Designing a minibinder against a deazaflavin-dependent oxidoreductase

The target is a deazaflavin-dependent oxidoreductase of the nitroreductase family, from Actinomycetota. Its binding site spans helices, strands and loops, and mixes hydrophobic side chains with several arginines.

Target sequence: MGDHSEQFRAYLAGHRRNPLTTTLTGARVLNAFQVPWFRIAPPRGFGVLTTVGRKTGKTRRTCVRVIRNGEKVFLVSLTGSGAAWFLNVKANPRVRLRMRGGGFDGLAREITDPAMIEEGRRIYSTTVNPFDHLEYRMHRTGTPTDEKIRAMHEKWYTDGTPVVIELSAGR

The binder has 69 residues, with one helix and four strands.

Starting sequence: MKRPMTLEEFRQMMIREFKKFKVEGFDEEDMELLHSKDYNLLILRAGKLIYLVAADKKTGVLEVMIRPQ

Predicted starting complex, target first:
């Protein structure tokens, strides 16, 4: 394992099959003298959700924005029933989520009770992570600010379909 | 990490990494650099991919997402 470029190229070649936002492990195997600041880590506030395909029974993986509070993880289907992962969750609530901190099994469900809707709204909309700045720039013109990012996520939560995953033991 | 990484230091480091790994279609003039209080941020559209990078200015921890265009 002496060729860092080979590891990076292998990561890029595999991206399509596993769109997990991951670290550039091969790119970070550098002389410790030269690049001490960089540690490869998964993006905060994003995860890879694994669901069971409702028609095929096969697993499906989707990159989603996820905000954890304790043993609950909040996310939104921006298109509601237009998203395959949401329909899969309705048919089979057992999911796996890979995110900052590791991989977790959980039970996912649409949030319908008013108290959980409000809890999720607060958690989902007020949290700002570094990648939220990049996602804002991908969707809007102008410089991202925390206020603009919170407003965007508030609209996503309000206009979309909120989902909660209750995590079980896993790491 | 004694001092925060500057945006220019981040830019130069990312140029070196993209060149080292011969990223398809890389052109340093296509890099869009953004900053926030705590992060250096980068968007690069190169070849068929979009590279999204966030680096904590104090810790140097790098978070990366690579997507199809």
């Amino acid at each position: 394992m002496g060729d860092h470029s080979e590891q990076f190229r292998a990561y890029l070649a595999g991206h399509r099959r596993n769109p997990l936002t991951t670290t550039l492990t091969g790119a970070r195997v550098l002389n410790a003298f030269q690049v001490p600041w960089f540690r490869i880590a998964p993006p905060r506030g994003f995860g890879v959700l694994t669901t069971v395909g409702r028609k095929t029974g096969k697993t499906r993986r989707t990159c989603v924005r996820v905000i954890r509070n304790g043993e609950k993880v909040f996310l939104v289907s921006l298109t509601g029933s237009g998203a395959a992962w949401f329909l899969n969750v309705k048919a089979n609530p057992r999911v796996r989520l890979r995110m900052r901190g590791g991989g977790f099994d959980g039970l996912a469900r649409e949030i319908t009770d008013p108290a959980m809707i409000e809890e999720g709204r607060r958690i989902y909309s007020t949290t700002v992570n570094p990648f939220d700045h990049l996602e804002y720039r991908m969707h809007r013109t102008g410089t991202p600010t925390d206020e603009k990012i919170r407003a965007m996520h508030e609209k996503w939560y309000t206009d979309g379909t909120p989902v909660v995953i209750e995590l079980s033991a896993g790491r | 990490m004694k001092r925060p990484m500057t945006l220019e230091e981040f830019r130069q480091m990312m140029i070196r990494e993209f060149k080292k790994f011969k990223v398809e279609g890389f052109d340093e003039e296509d890099m869009e650099l953004l900053h926030s209080k705590d992060y250096n941020l980068l968007i690069l559209r190169a070849g068929k991919l979009i590279y999204l990078v966030a680096a904590d200015k104090k810790t140097g921890v790098l978070e990366v997402m690579i997507r199809p265009q």

All structures and outcomes here are computed, and none has been confirmed by experiment. Each design is made from, and compared with, the best design so far, and its substitutions carry forward only where stated.

1. Binder Thr59, in a loop, grazes target Trp37. Binder Leu62, in strand 4, rests against target Phe38 and forms backbone hydrogen bonds with Arg39 and Ala41. Is T59M/L62I predicted to bind more poorly than the start? Result: Yes, more poorly. No reliable pose emerges. Isoleucine's branching may disturb the strand pairing, but either substitution could be responsible.

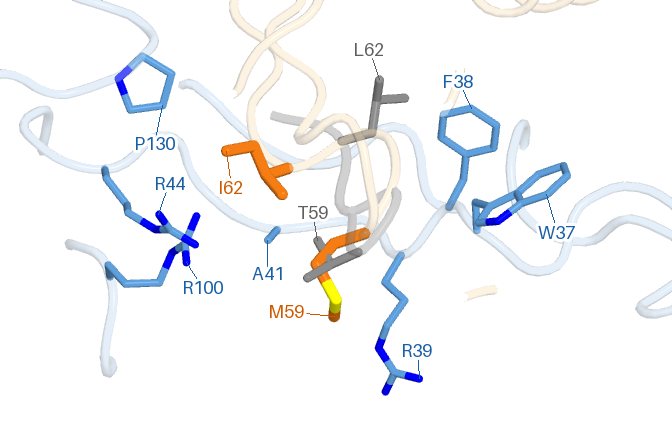
T59M/L62I overlaid on the earlier pose, with old side chains gray, new ones orange, and target residues, including Trp37, Phe38, Arg39 and Ala41, blue. Dashes in these pictures mark polar contacts in a single prediction; only those that persist from model to model count as bonds in the text.

2. Binder Tyr39, in strand 2, hydrogen-bonds to target Arg44 and lies against Pro130. Does Y39H help or hurt predicted binding? Result: It helps, and is carried forward. Histidine keeps both contacts, while the pose shifts and binder Arg67 meets target Thr22. The smaller polar ring may let the binder settle more comfortably.

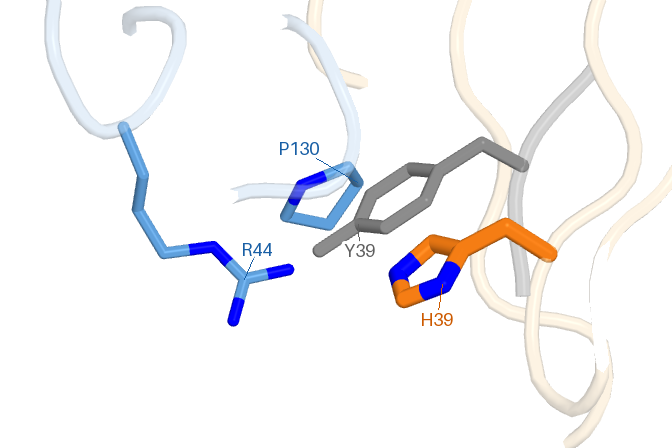
Y39H beside target Arg44 and Pro130.

3. In strand 4, binder Ile66 now contacts target Thr25, and binder Pro68 skims target Asn18 and Thr22. Is I66Q/P68Q better, worse or tied? Result: Worse, as modelled. The binder shifts so that its Gln66 meets target Tyr11 and Leu12, and its Glu17 and Leu62 reach target Trp37. Its Gln68 finds no lasting partner, and its Arg67 leaves target Thr22. New contacts need not make a better design.

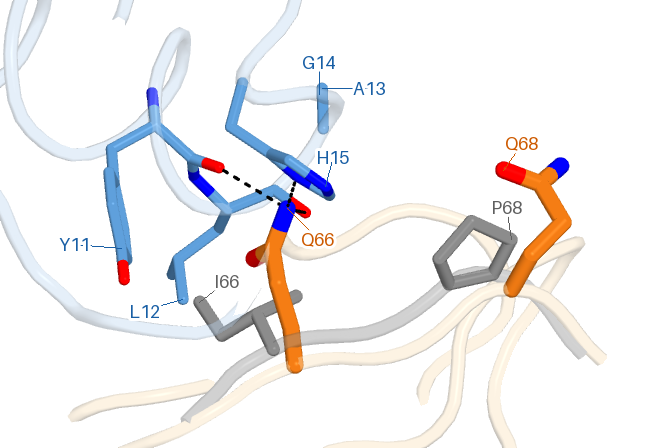
I66Q/P68Q near target Tyr11 and Leu12, with the old binder overlaid on the new pose.

4. Binder Glu63, in strand 4, forms salt bridges with target Arg44 and Arg100, hydrogen-bonds to the Arg44 backbone, and touches Pro43 and Phe131. What is the verdict on E63M? Result: Highly detrimental in the prediction, with no dependable pose. Methionine offers packing but no charge, which probably leaves both arginines without their partner.

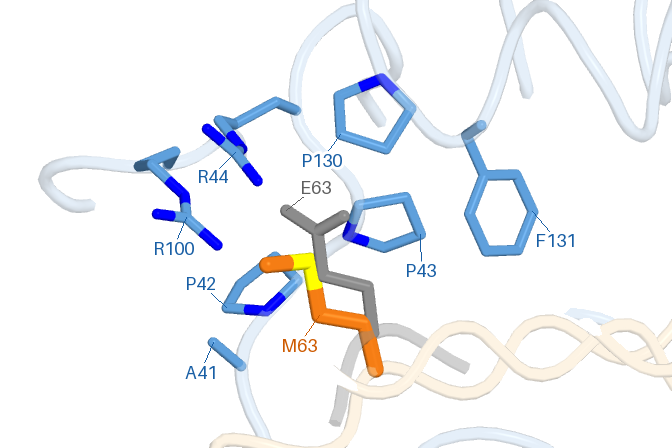
E63M overlaid on the earlier pose near target Arg44 and Arg100.

5. Binder Glu32, in strand 1, lies along target Arg137 and forms a salt bridge with it. Binder Leu52, in strand 3, nestles among target Phe131, Leu134 and Met138. Would a colleague be justified in expecting weaker binding from E32D/L52R? Result: Yes, predicted binding is far weaker. The complex is left uncertain. Burying arginine in a hydrophobic patch is a likely cost, though this pair cannot separate the two effects.

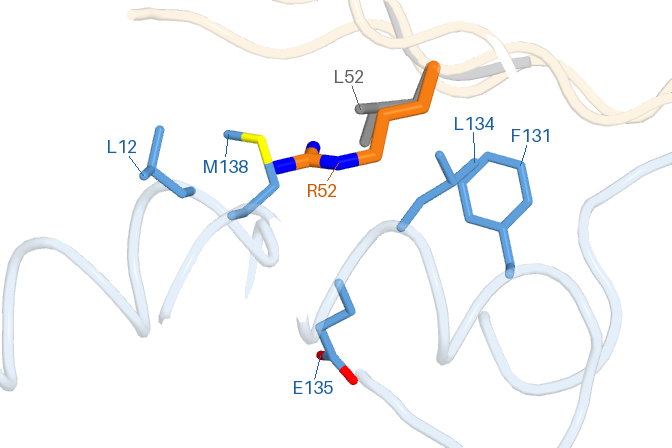
L52R overlaid on the earlier pose near target Phe131, Leu134 and Met138.

6. Binder Arg16, in the helix, has no regular target partner, while Leu52 occupies the hydrophobic patch just described. Does R16K/L52Y help or hurt? Result: It greatly hurts predicted binding, and no clear pose remains. Tyrosine may be too bulky or polar for the patch, although R16K could contribute.

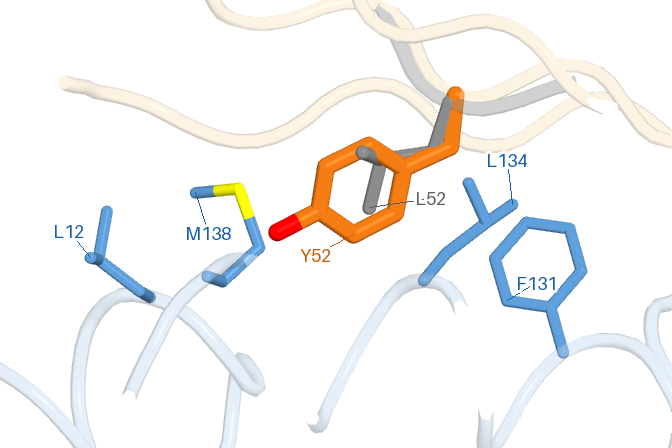
L52Y overlaid on the earlier pose near target Phe131, Leu134 and Met138.

7. Binder Arg67, in strand 4, leans on target Thr22. Should R67L be tagged better, worse or a tie? Result: Roughly a tie in the prediction, so arginine stays. In a shifted pose, the leucine only brushes target Gln7 and Met138, and binder Leu52 loses target Leu134. The Thr22 contact seems dispensable.

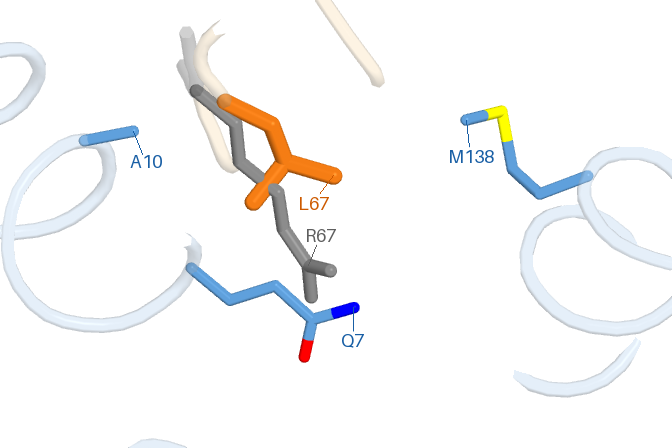
R67L near target Gln7 and Met138, with the old binder overlaid on the new pose.

8. Binder Glu32 engages target Arg137 through both packing and charge. What is the verdict on E32D alone? Result: Detrimental, as computed. Aspartate keeps the salt bridge but loses the packing, suggesting that glutamate's extra carbon matters. As the pose moves, binder Ser36 gains target His133 and binder Arg67 loses target Thr22. The loss is smaller than in design 5, implying that L52R added harm there.

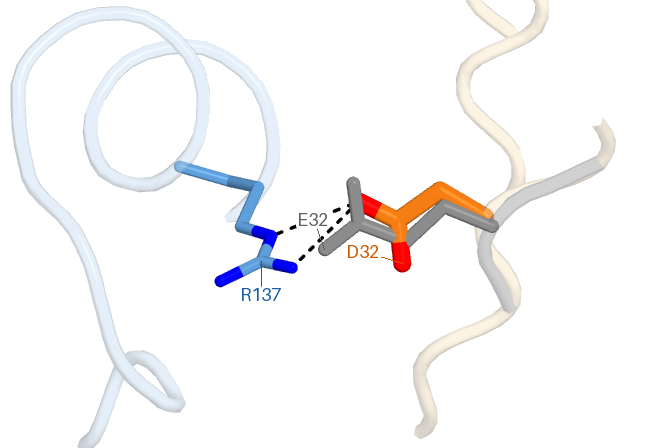
E32D beside target Arg137, with the old binder overlaid on the new pose.

9. Binder Ser36, in strand 1, just reaches target His133. Binder Leu62 touches target Phe38 and Ile40 while pairing with the target's backbone. Is it true that S36Y/L62D weakens predicted binding? Result: Yes, by a wide margin. No convincing pose is found. Aspartate probably suits those hydrophobic neighbours poorly, and the large tyrosine may also crowd the interface.

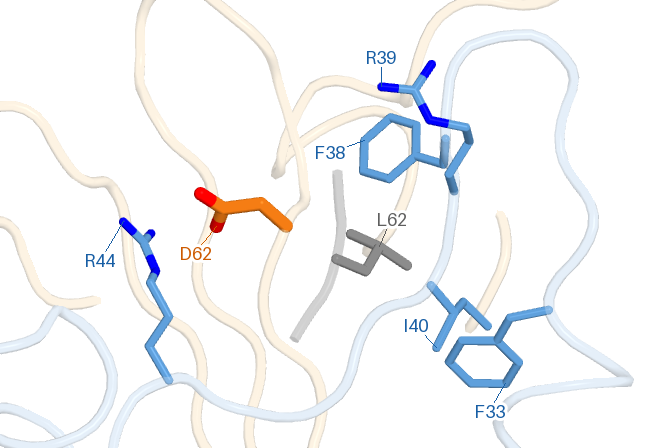
L62D overlaid on the earlier pose near target Phe38, Arg39 and Ile40.

10. Binder Glu63 bridges target Arg44 and Arg100, next to Pro43 and Phe131. Does E63W help or hurt? Result: It severely hurts modelled binding, leaving the binder's placement uncertain. As with methionine, a hydrophobic side chain apparently cannot replace the salt bridges, and the large ring may be hard to fit.

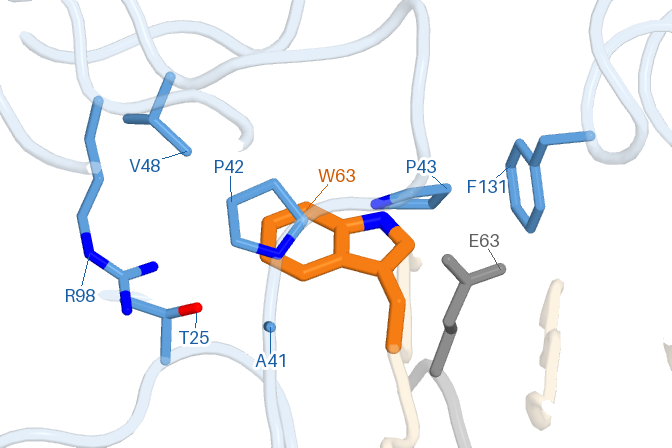
E63W with target Ala41, Pro42, Pro43 and Phe131.

11. Beside binder Glu63 and its salt bridges, binder Val64 lightly touches target Ala41, Pro43 and Phe131. Does E63Q/V64G rate as better, worse or tied? Result: Far worse in the prediction, without a settled pose. Glutamine keeps glutamate's shape but drops its charge, consistent with the other losses at this position. Glycine may also loosen the strand, so neither takes the blame alone.

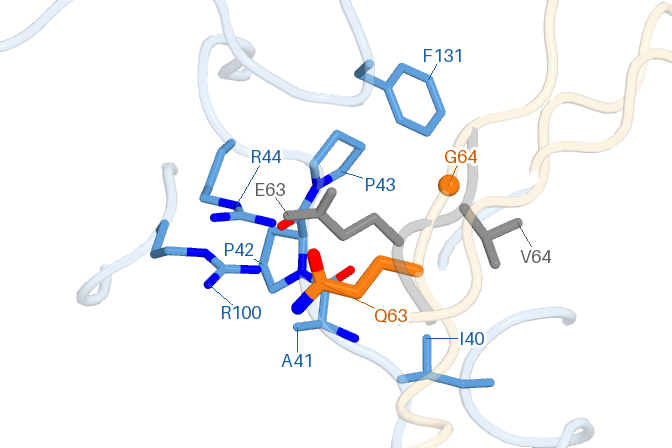
E63Q/V64G overlaid on the earlier pose near target Pro43, Arg44, Arg100 and Phe131.

12. Binder Leu42, in strand 2, has only marginal contact with target Leu134. What is the verdict on L42A? Result: Strongly detrimental, as modelled, with no trustworthy pose. Target contacts do not explain this. The leucine may support the binder's own core.

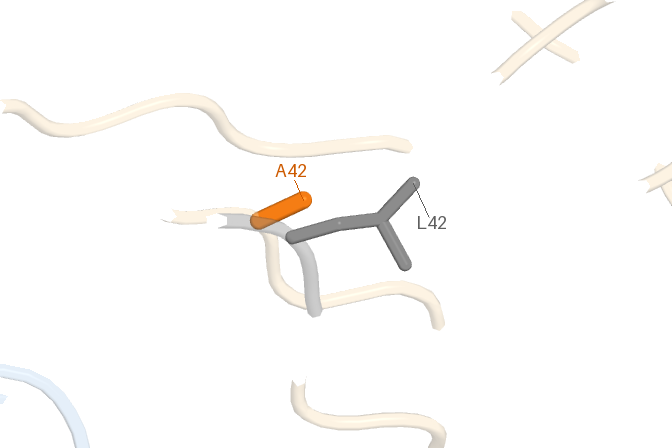
L42A, with no target residue close enough to draw.

13. Binder Met14, in the helix, makes no consistent contact with the target. Should we expect M14E to bind more poorly? Result: Yes, the prediction is far poorer and gives no definite pose. The cause may again be internal, since a charge between helix and sheet could destabilize the fold.

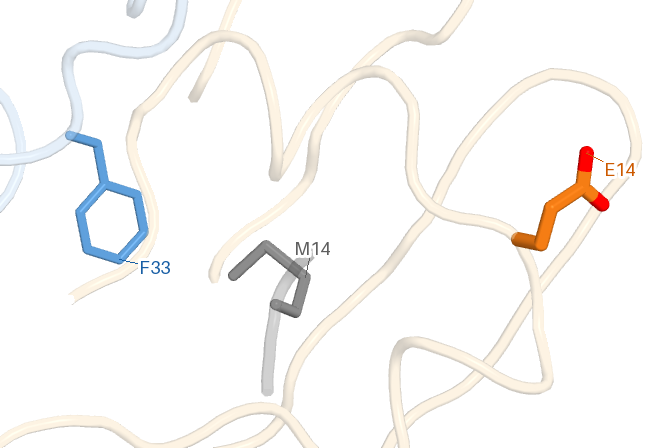
M14E overlaid on the earlier pose near target Phe33.

14. Binder Ser36 makes only glancing contact with target His133. Does S36T help or hurt? Result: It helps predicted binding, and joins Y39H in the best design so far. Threonine now sits against His133, while the pose shifts and binder Arg67 leaves target Thr22. The added methyl group plausibly supplies packing, and threonine generally suits strands.

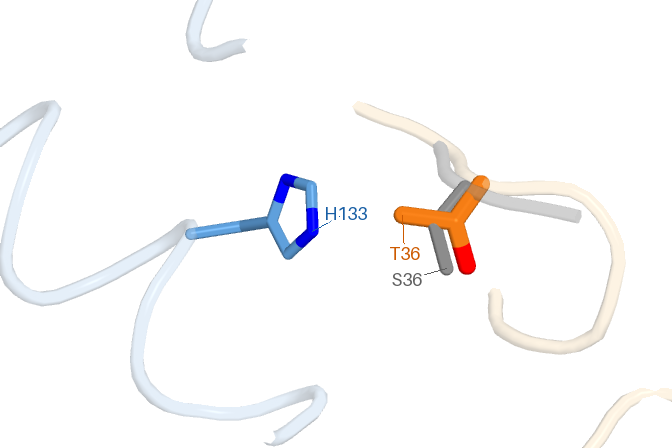
S36T beside target His133, with the old binder overlaid on the new pose.

15. In this pose, binder Leu42 still grazes target Leu134, but binder Leu62 has no persistent target contact. Is L42V/L62W better, worse or a tie? Result: Far worse, as computed. The binder cannot be placed reliably. Shrinking Leu42 may weaken the fold, as suspected for alanine, or tryptophan may obstruct the approach of strand 4.

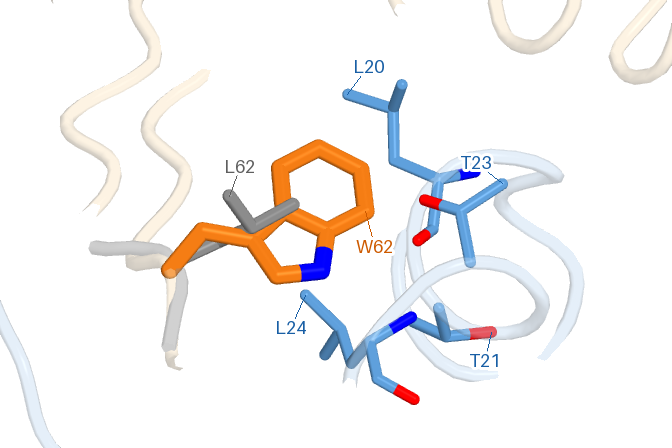
L62W overlaid on the earlier pose near target Leu20, Thr21, Thr23 and Leu24.

16. Binder Met65, in strand 4, fits against target Phe46 and Phe131. What is the verdict on M65Y? Result: Very detrimental to predicted binding, and no firm pose emerges. Flexible methionine can probably adapt to these two rings in a way that rigid, hydroxyl-bearing tyrosine cannot.

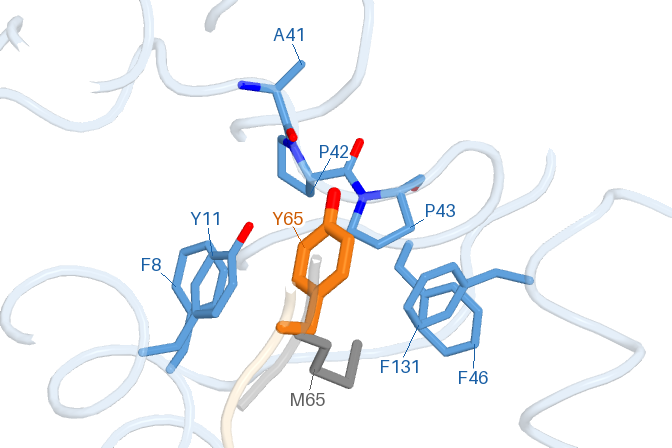
M65Y overlaid on the earlier pose near target Phe46 and Phe131.

17. Binder Lys2 and Asp27 lie in loops, and neither keeps contact with the target. Is it true that K2E/D27K weakens predicted binding? Result: No, it is predicted to bind more strongly, and both substitutions are carried forward. The pose shifts, and binder Met65 gains target Cys63. Neither new side chain has a steady target partner and net charge is unchanged, so the benefit seems indirect and cannot be assigned to either one.

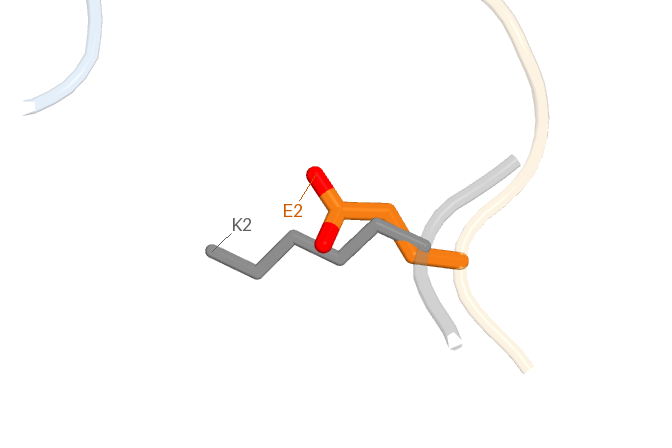
K2E, with the old binder overlaid on the new pose and no target residue near enough to draw.

18. Binder Val64, in strand 4, now rests on target Ile40. Does V64A help or hurt? Result: It hurts modelled binding. The pose moves, and alanine only skims target Ala41, Pro43 and Phe131. Valine probably offers both better reach and a stronger preference for a strand, which also fits the glycine in design 11.

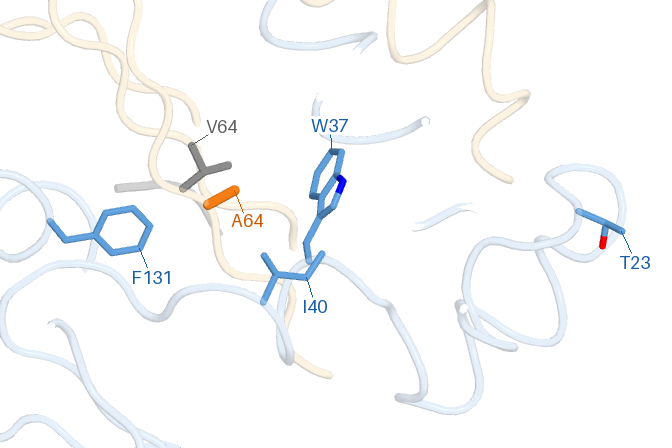
V64A with target Trp37, Ile40 and Phe131.

19. Binder Leu62 now touches target Ile40 and again forms backbone hydrogen bonds with Arg39 and Ala41. Which tag fits L62H: better, worse or tie? Result: Worse in the prediction. Histidine instead hydrogen-bonds to the backbone of target Trp37 and lies against Trp37 and Phe38. In the shifted pose, binder Glu63 gains packing with target Arg44, but binder Met65 loses target Cys63. The new contacts apparently do not repay the lost strand pairing.

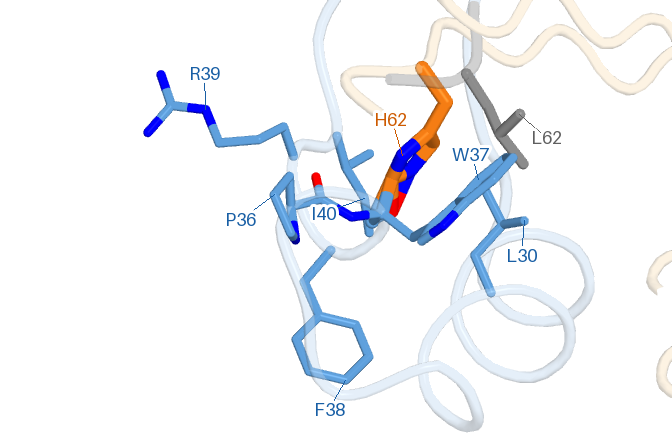
L62H beside target Trp37, Phe38, Arg39 and Ile40.

The best design overall is design 17, which carries K2E/D27K/S36T/Y39H. It is predicted to bind far better than the start, and its interface is modelled with confidence.

Final sequence: MERPMTLEEFRQMMIREFKKFKVEGFKEEDMELLHTKDHNLLILRAGKLIYLVAADKKTGVLEVMIRPQ

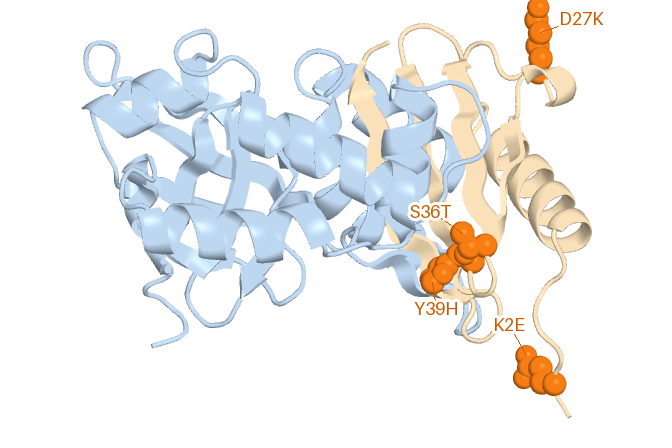
The final complex, with the target pale blue, the binder pale orange, and the K2E/D27K/S36T/Y39H side chains as orange spheres.

Against this target, the predictions favor glutamates facing the site's arginines: binder Glu63 for target Arg44 and Arg100, and binder Glu32 for target Arg137. They also favor medium-sized, nonaromatic hydrophobic side chains. Binder Leu52 covers target Phe131 and Met138, and binder Met65 meets target Phe46, Cys63 and Phe131. Binder Leu62 and Val64 rest on target Ile40, with the former also pairing with the target's backbone. Compact polar residues do well nearby, with binder His39 at target Arg44 and Pro130, and binder Thr36 at target His133.

Elsewhere in the binder, the predictions favor Glu2 and Lys27 as a pair, and keeping Met14 and Leu42, probably for the fold. They argue against removing the charge at position 63, shortening the side chains at 32, 42 or 64, placing charged or aromatic residues at 52 or 62, and putting tyrosine at 65. The evidence at 52, and much of it at 62, comes from paired substitutions and is less certain.